# Fitting a minibinder to a GYD family protein

The target, a GYD family protein: MPTYATLVDLADRDIQNAQDLATIWGDVRTEFEEQGADLRDSYAALGEHDFIILFETDDTEAAFKSALTLHRHGLEGQTMRIVDTADFSTVVDEI

The starting binder, 63 residues long: PELEVDRSNPNYVDFTYGRQRIRINPGDDEGRPFAPGSPEHEARARELVATARRAVAEFLAAQ

Folding the sequences together gives this model.
Amino acid sequence: MPTYATLVDLADRDIQNAQDLATIWGDVRTEFEEQGADLRDSYAALGEHDFIILFETDDTEAAFKSALTLHRHGLEGQTMRIVDTADFSTVVDEI
Amino acid sequence: PELEVDRSNPNYVDFTYGRQRIRINPGDDEGRPFAPGSPEHEARARELVATARRAVAEFLAAQ
Repeated sequence: MPTYATLVDLADRDIQNAQDLATIWGDVRTEFEEQGADLRDSYAALGEHDFIILFETDDTEAAFKSALTLHRHGLEGQTMRIVDTADFSTVVDEI
Repeated sequence: PELEVDRSNPNYVDFTYGRQRIRINPGDDEGRPFAPGSPEHEARARELVATARRAVAEFLAAQ
């Protein structure tokens, strides 16, 4: 199943307390599920980005809709499709 | 904002909608990329663009 990673930043810095962030991420998870995506992991990041998330879907349209859902919550995202590096060993063996 | 599509790099398609950025390499159903310049690569890239446009249209309709 295709997996995506998104580097996330808050567009609105007025959203900074833990309760508001918990509500946002709870709503995001629910909306991802409604789009057919599974929000596997979400992390607050202590660096250049505010959050890092992983989500899965086999429906490319759901991946686009999920990324757009972040926009609705004032979250900016850079989304990329990712593959497990363990799959590199399998590919080498089969080449 | 409007959906912007950038295909200047032959390895992937970049989508921008406001401050959302999405990069996808055209590939098979398991995500393995097709060779750039192949008919399969071009067909999947066009499909991705069409899919992104539908997703944006539905997103705007739901606002």

The site pairs a target helix, running from T60 to R72, with a neighboring strand from L75 to R81. The binder's third strand makes backbone hydrogen bonds with that strand, while side chains from its sheet and helix cover target F64, L68 and H71. All structures and outcomes here are computed predictions, with no binding experiments behind them. Each variant mutates the running best, which at first is the starting binder.

## The paired strands and their surroundings

Binder Q20 touches target H71 and E76 and hydrogen-bonds to the backbone of L75 and G77, while binder R23 pairs with target T79. If we swap in Q20M/R23M, does the binder hold on any differently? Not really: predicted binding is about the same, and the starting binder stays. M20 now lies against target A67 and L68, and M23 adds contact with target M80 and a backbone bond to R81. The new contacts may simply offset the lost ones.

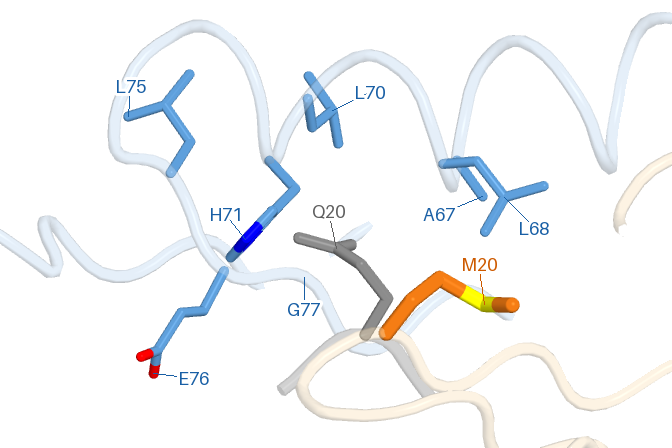
Q20M, with the old side chain in gray, the new one in orange, and target residues including A67, L68, H71 and E76 in blue. Each close-up shows one of several predicted models, with close polar atoms joined by dashes; only those that persist from model to model count as bonds in the text.

Binder F15, I22 and A52 all touch target F64, and binder R23 pairs with the target strand. Would F15I/I22E/R23E/A52G hurt the binder's grip? Yes, it is predicted to weaken binding. No reliable bound structure emerges, so the cause is uncertain, though burying a charged glutamate beside target F64 and A67 would probably be costly.

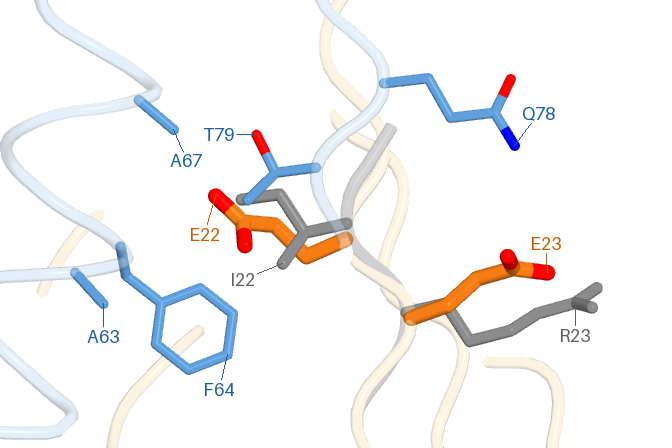
I22E and R23E, shown with target F64, A67, Q78 and T79.

Binder Y17 rests on target L68 and H71, whereas binder L48 only grazes target T60 and F64. Would Y17S/L48K be a step backward? Yes, modelled binding worsens, and again the binder cannot be placed with confidence. Losing an aromatic ring and adding a charge near a nonpolar patch are both plausible causes.

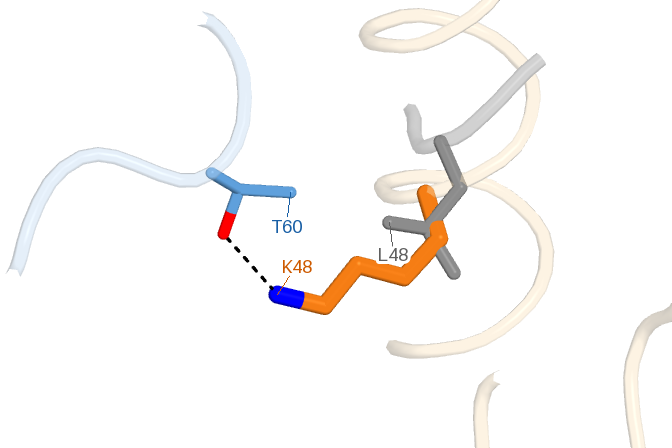
L48K, shown with target T60.

Binder F15 and Q20 contact the target helix, R21 pairs with target G77 and T79, and R54 forms a salt bridge with target E61. Does F15I/Q20W/R21L/R54K change the binder's hold? Yes, the predicted hold is far weaker. There is no trustworthy complex to inspect. Tryptophan may be too bulky at position 20, but any of the four mutations could contribute.

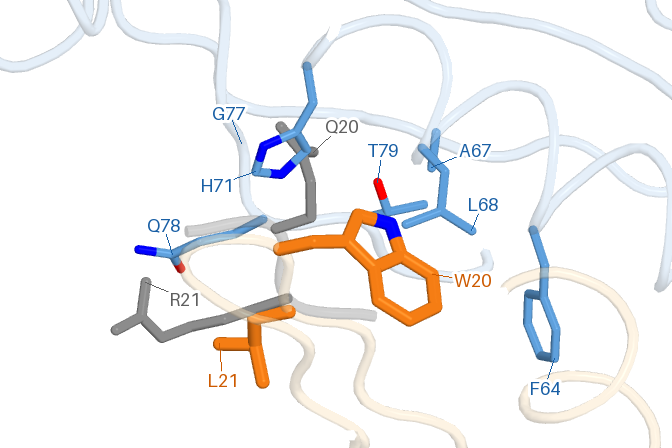
Q20W and R21L, shown with target A67, L68, H71 and Q78.

In a binder loop, R19 makes a salt bridge with target E76. Would R19P loosen the grip? No, binding is expected to hold steady, and the running best is unchanged. Proline touches target H71 and E76, while binder Y17 loses its contact with H71. The salt bridge appears dispensable, as charge pairs exposed to water often are.

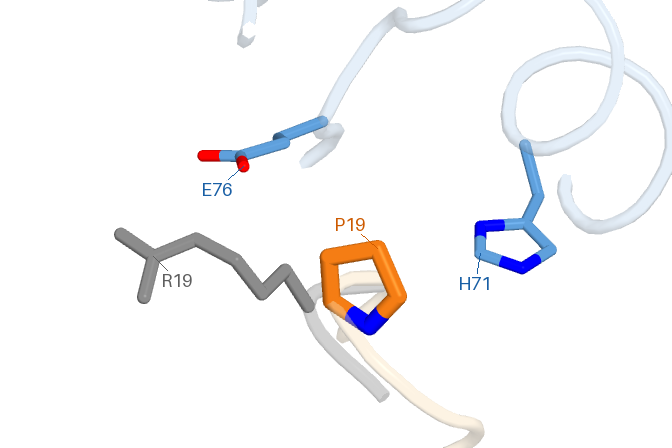
R19P beside target H71 and E76.

## Along the target helix

Binder E58 forms a salt bridge with target K65 but sits near the like-charged E61. Binder F15 touches target F64, while N25 and L48 make only glancing contacts. Would F15Y/N25L/L48F/E58Q set the binder back? Yes, computed binding gets worse. Q58 hydrogen-bonds to target E61 and K65, F48 meets target T60, Y15 stays on F64, and L25 makes no lasting contact. These reasonable-looking contacts do not explain the decline.

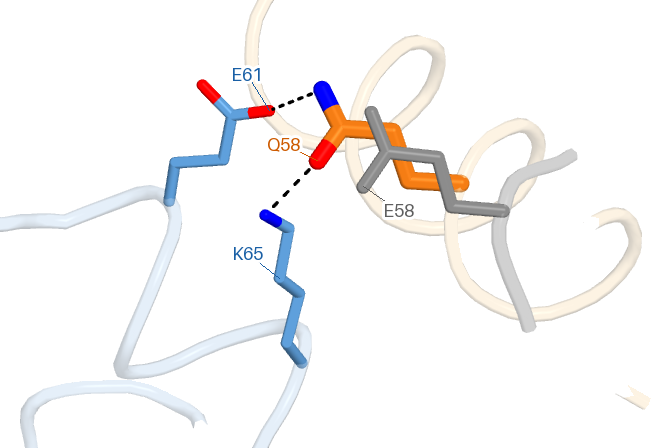
E58Q beside target E61 and K65.

Binder I24 touches target F64, and binder F59 covers target L68, H71 and R72; V13 and E30 have no stable contact with the target. With V13I/I24Y/E30D/F59Y, does the binder hold on any differently? Not in the prediction, so these mutations are left behind. Y24 extends to target Y4 and T60, and Y59 keeps the same partners. Touching more of the target evidently does not guarantee a gain.

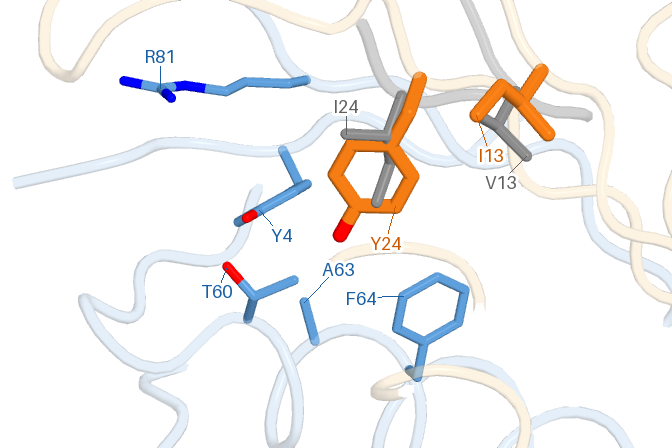
I24Y and V13I, shown with target Y4, T60, F64 and R81.

On the binder helix, T51 sits against target T60, E61 and F64. Would T51A hurt the grip? No, it improves predicted binding and becomes the running best. Alanine keeps all three neighbors, while binder D29 gains a backbone hydrogen bond to target R81 and binder R32 reaches target V91. A smaller side chain may let the two proteins settle together more easily, and alanine also suits a helix better than threonine does.

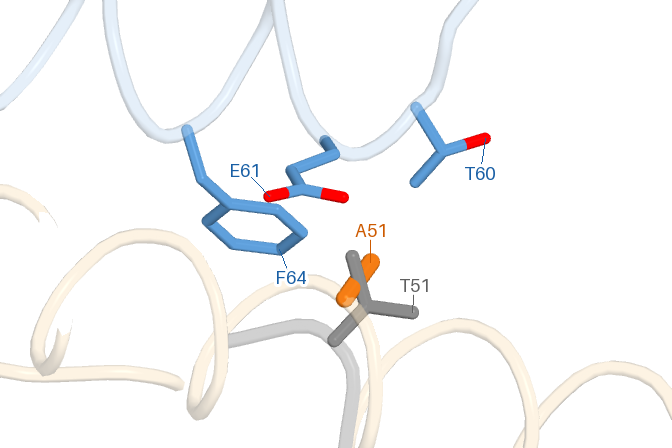
T51A beside target T60, E61 and F64.

Binder F15 and A55 touch target F64, with A55 also meeting K65, while binder E30 and V56 only brush the target. Would F15I/E30W/A55W/V56L be a step backward? Yes, modelled binding declines. W30 reaches a target patch from V83 to V91, W55 spreads over target T60, E61, F64 and K65, and L56 meets target L68. Yet binder A51 loses touch with T60, hinting that the added bulk shifts the helix.

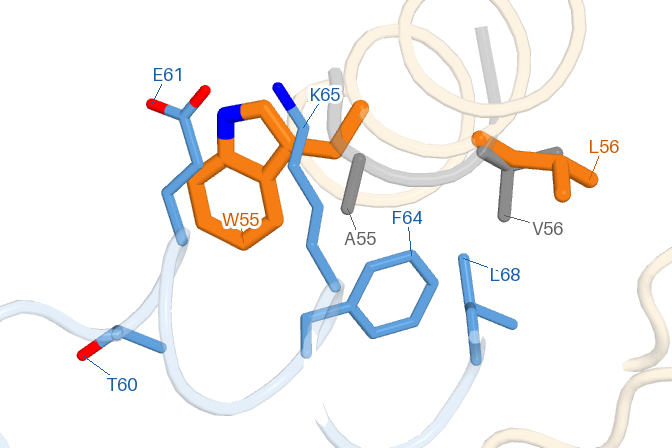
A55W and V56L, shown with target E61, F64, K65 and L68.

## Around target F64 and L68

Binder I22 nestles among target F64, A67 and T79. If we swap in I22M, does the hold change? Not really: it is predicted to be much as before, and isoleucine stays. Methionine keeps F64 and T79 but loses A67, suggesting some freedom of shape for a nonpolar side chain here.

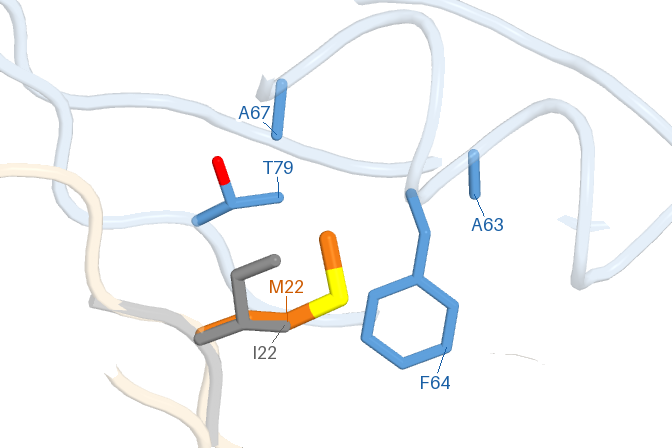
I22M among target A63, F64, A67 and T79.

Binder F15 and A52 contact target F64, L48 skims it, and Y17 covers target L68 and H71. Would F15M/Y17L/L48W/A52Y weaken the grip? Yes, predicted binding falls sharply. M15, W48 and Y52 all meet F64, and L17 keeps only L68. Two new large rings may crowd the patch, or the sheet may miss its own aromatics; this variant cannot separate those effects.

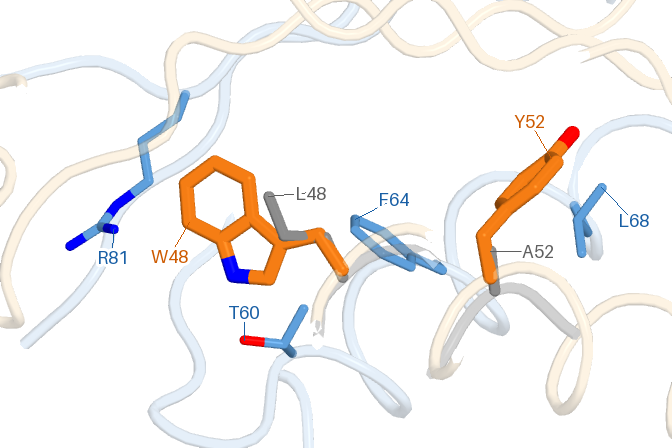
L48W and A52Y, shown with target T60, F64, L68 and R81.

Binder R32 touches target V91 and forms a salt bridge with E94, while binder A52 reaches only target F64. Would R32Q/A52W be a step backward? No, it is a large predicted step forward, and both mutations join T51A in the running best. W52 spans target F64 and L68, whereas Q32 has no lasting contact. The broad ring covering two nonpolar residues is the likelier cause, though the mutations are not tested separately. Unlike the earlier tyrosine, it reaches L68 and has binder F15, Y17 and L48 intact.

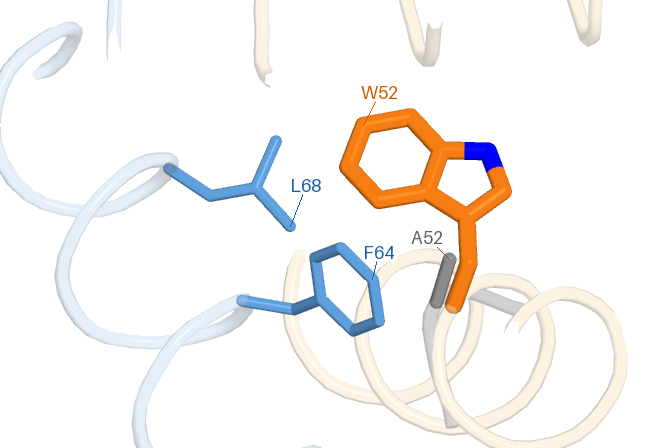
A52W beside target F64 and L68.

Binder Q20 still hydrogen-bonds to the target backbone at L75 and G77, I24 touches target F64, and N25 and E30 make little or no contact. Does Q20I/I24F/N25P/E30K alter the hold? Yes, the binder is predicted to hold on better, and all four mutations carry forward. I20 contacts target A67, L68, L70, H71 and E76, and F24 covers target Y4, T60 and F64; the loop mutations add no contacts. A snugger nonpolar fit may be responsible. Earlier variants containing M20 or Y24 make no headway, so exact shape or context probably matters.

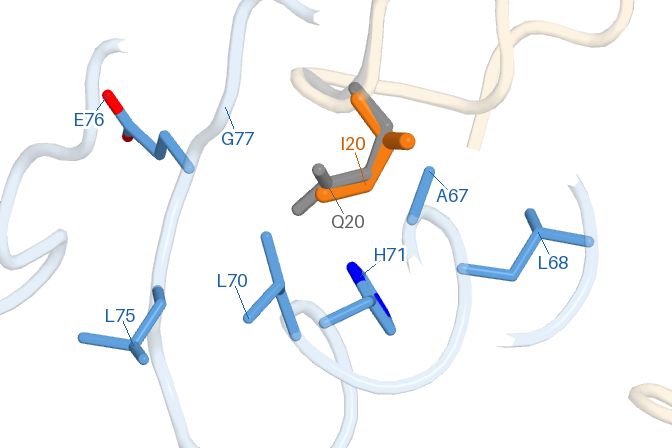
Q20I among target A67, L68, L70, H71 and E76.

Binder I22 touches target F64, A67 and T79, and binder W52 bridges target F64 and L68. Would I22V/W52A hurt the grip? Yes, computed binding is far weaker. V22 no longer reaches A67, and A52 gives up L68. Since I22M also loses A67 at little cost, the missing tryptophan is the stronger suspect, although valine may contribute.

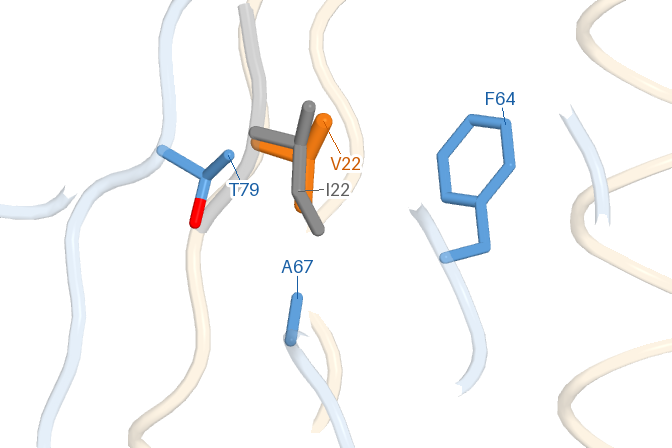
I22V beside target F64, A67 and T79.

## The two ends of the site

Binder R19 has both a salt bridge to target E76 and a backbone hydrogen bond to target G77. Would R19H set the binder back? No, the prediction is more like standing still, and arginine stays. Histidine keeps the backbone bond and still touches E76. As with proline, giving up the salt bridge seems to cost little.

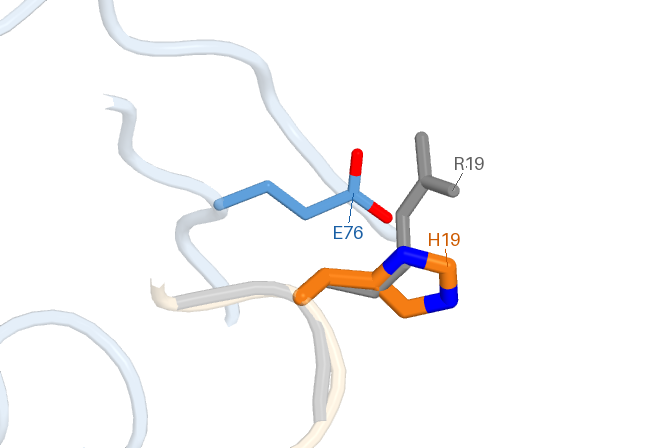
R19H beside target E76.

At the other end, binder A51 lies against target E61 and F64. If we swap in A51W, does the binder hold on differently? Yes, its predicted hold weakens, and alanine stays. Tryptophan touches both residues and T60 as well, but it probably has too little room, which would also fit alanine's advantage over threonine.

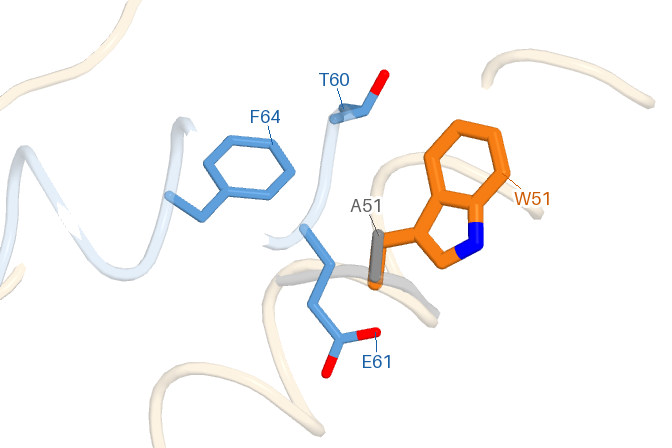
A51W beside target T60, E61 and F64.

## What this target wants from a binder

The best design overall carries Q20I/I24F/N25P/E30K/R32Q/T51A/A52W. It is predicted to bind far better than the starting binder, with a confidently modelled interface.

Its sequence: PELEVDRSNPNYVDFTYGRIRIRFPPGDDKGQPFAPGSPEHEARARELVAAWRRAVAEFLAAQ

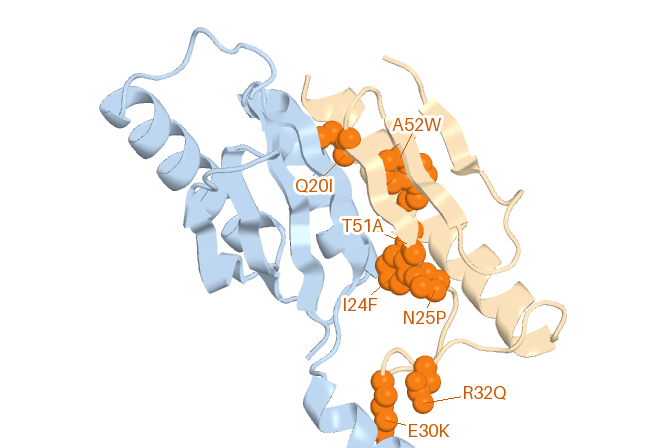
The final complex, with the target in pale blue, the binder in pale orange, and side chains that differ from the start as orange spheres.

The predictions favor a binder that pairs with the target strand and covers the adjacent helix with well-fitted nonpolar side chains. Binder positions 19, 21 and 23 supply backbone bonds to target G77 and T79, and the side chain at 19 can vary. Around target F64 and L68, the favored combination is tryptophan at 52, isoleucine at 20, a nonpolar residue such as isoleucine at 22, phenylalanine at 24 and a small alanine at 51. Among the retained mutations, only T51A is tested alone. The best design also keeps aromatic F15, Y17 and F59, along with salt bridges from binder R54 and E58 to target E61 and K65, respectively.

The predictions disfavor bulk at 51. Less certainly, because the evidence comes from combined mutations, they also argue against charges at 22 or 48, large rings at 48 or 55, and replacing F15 or Y17. Where a side chain fits appears to matter more than how much of the target it touches.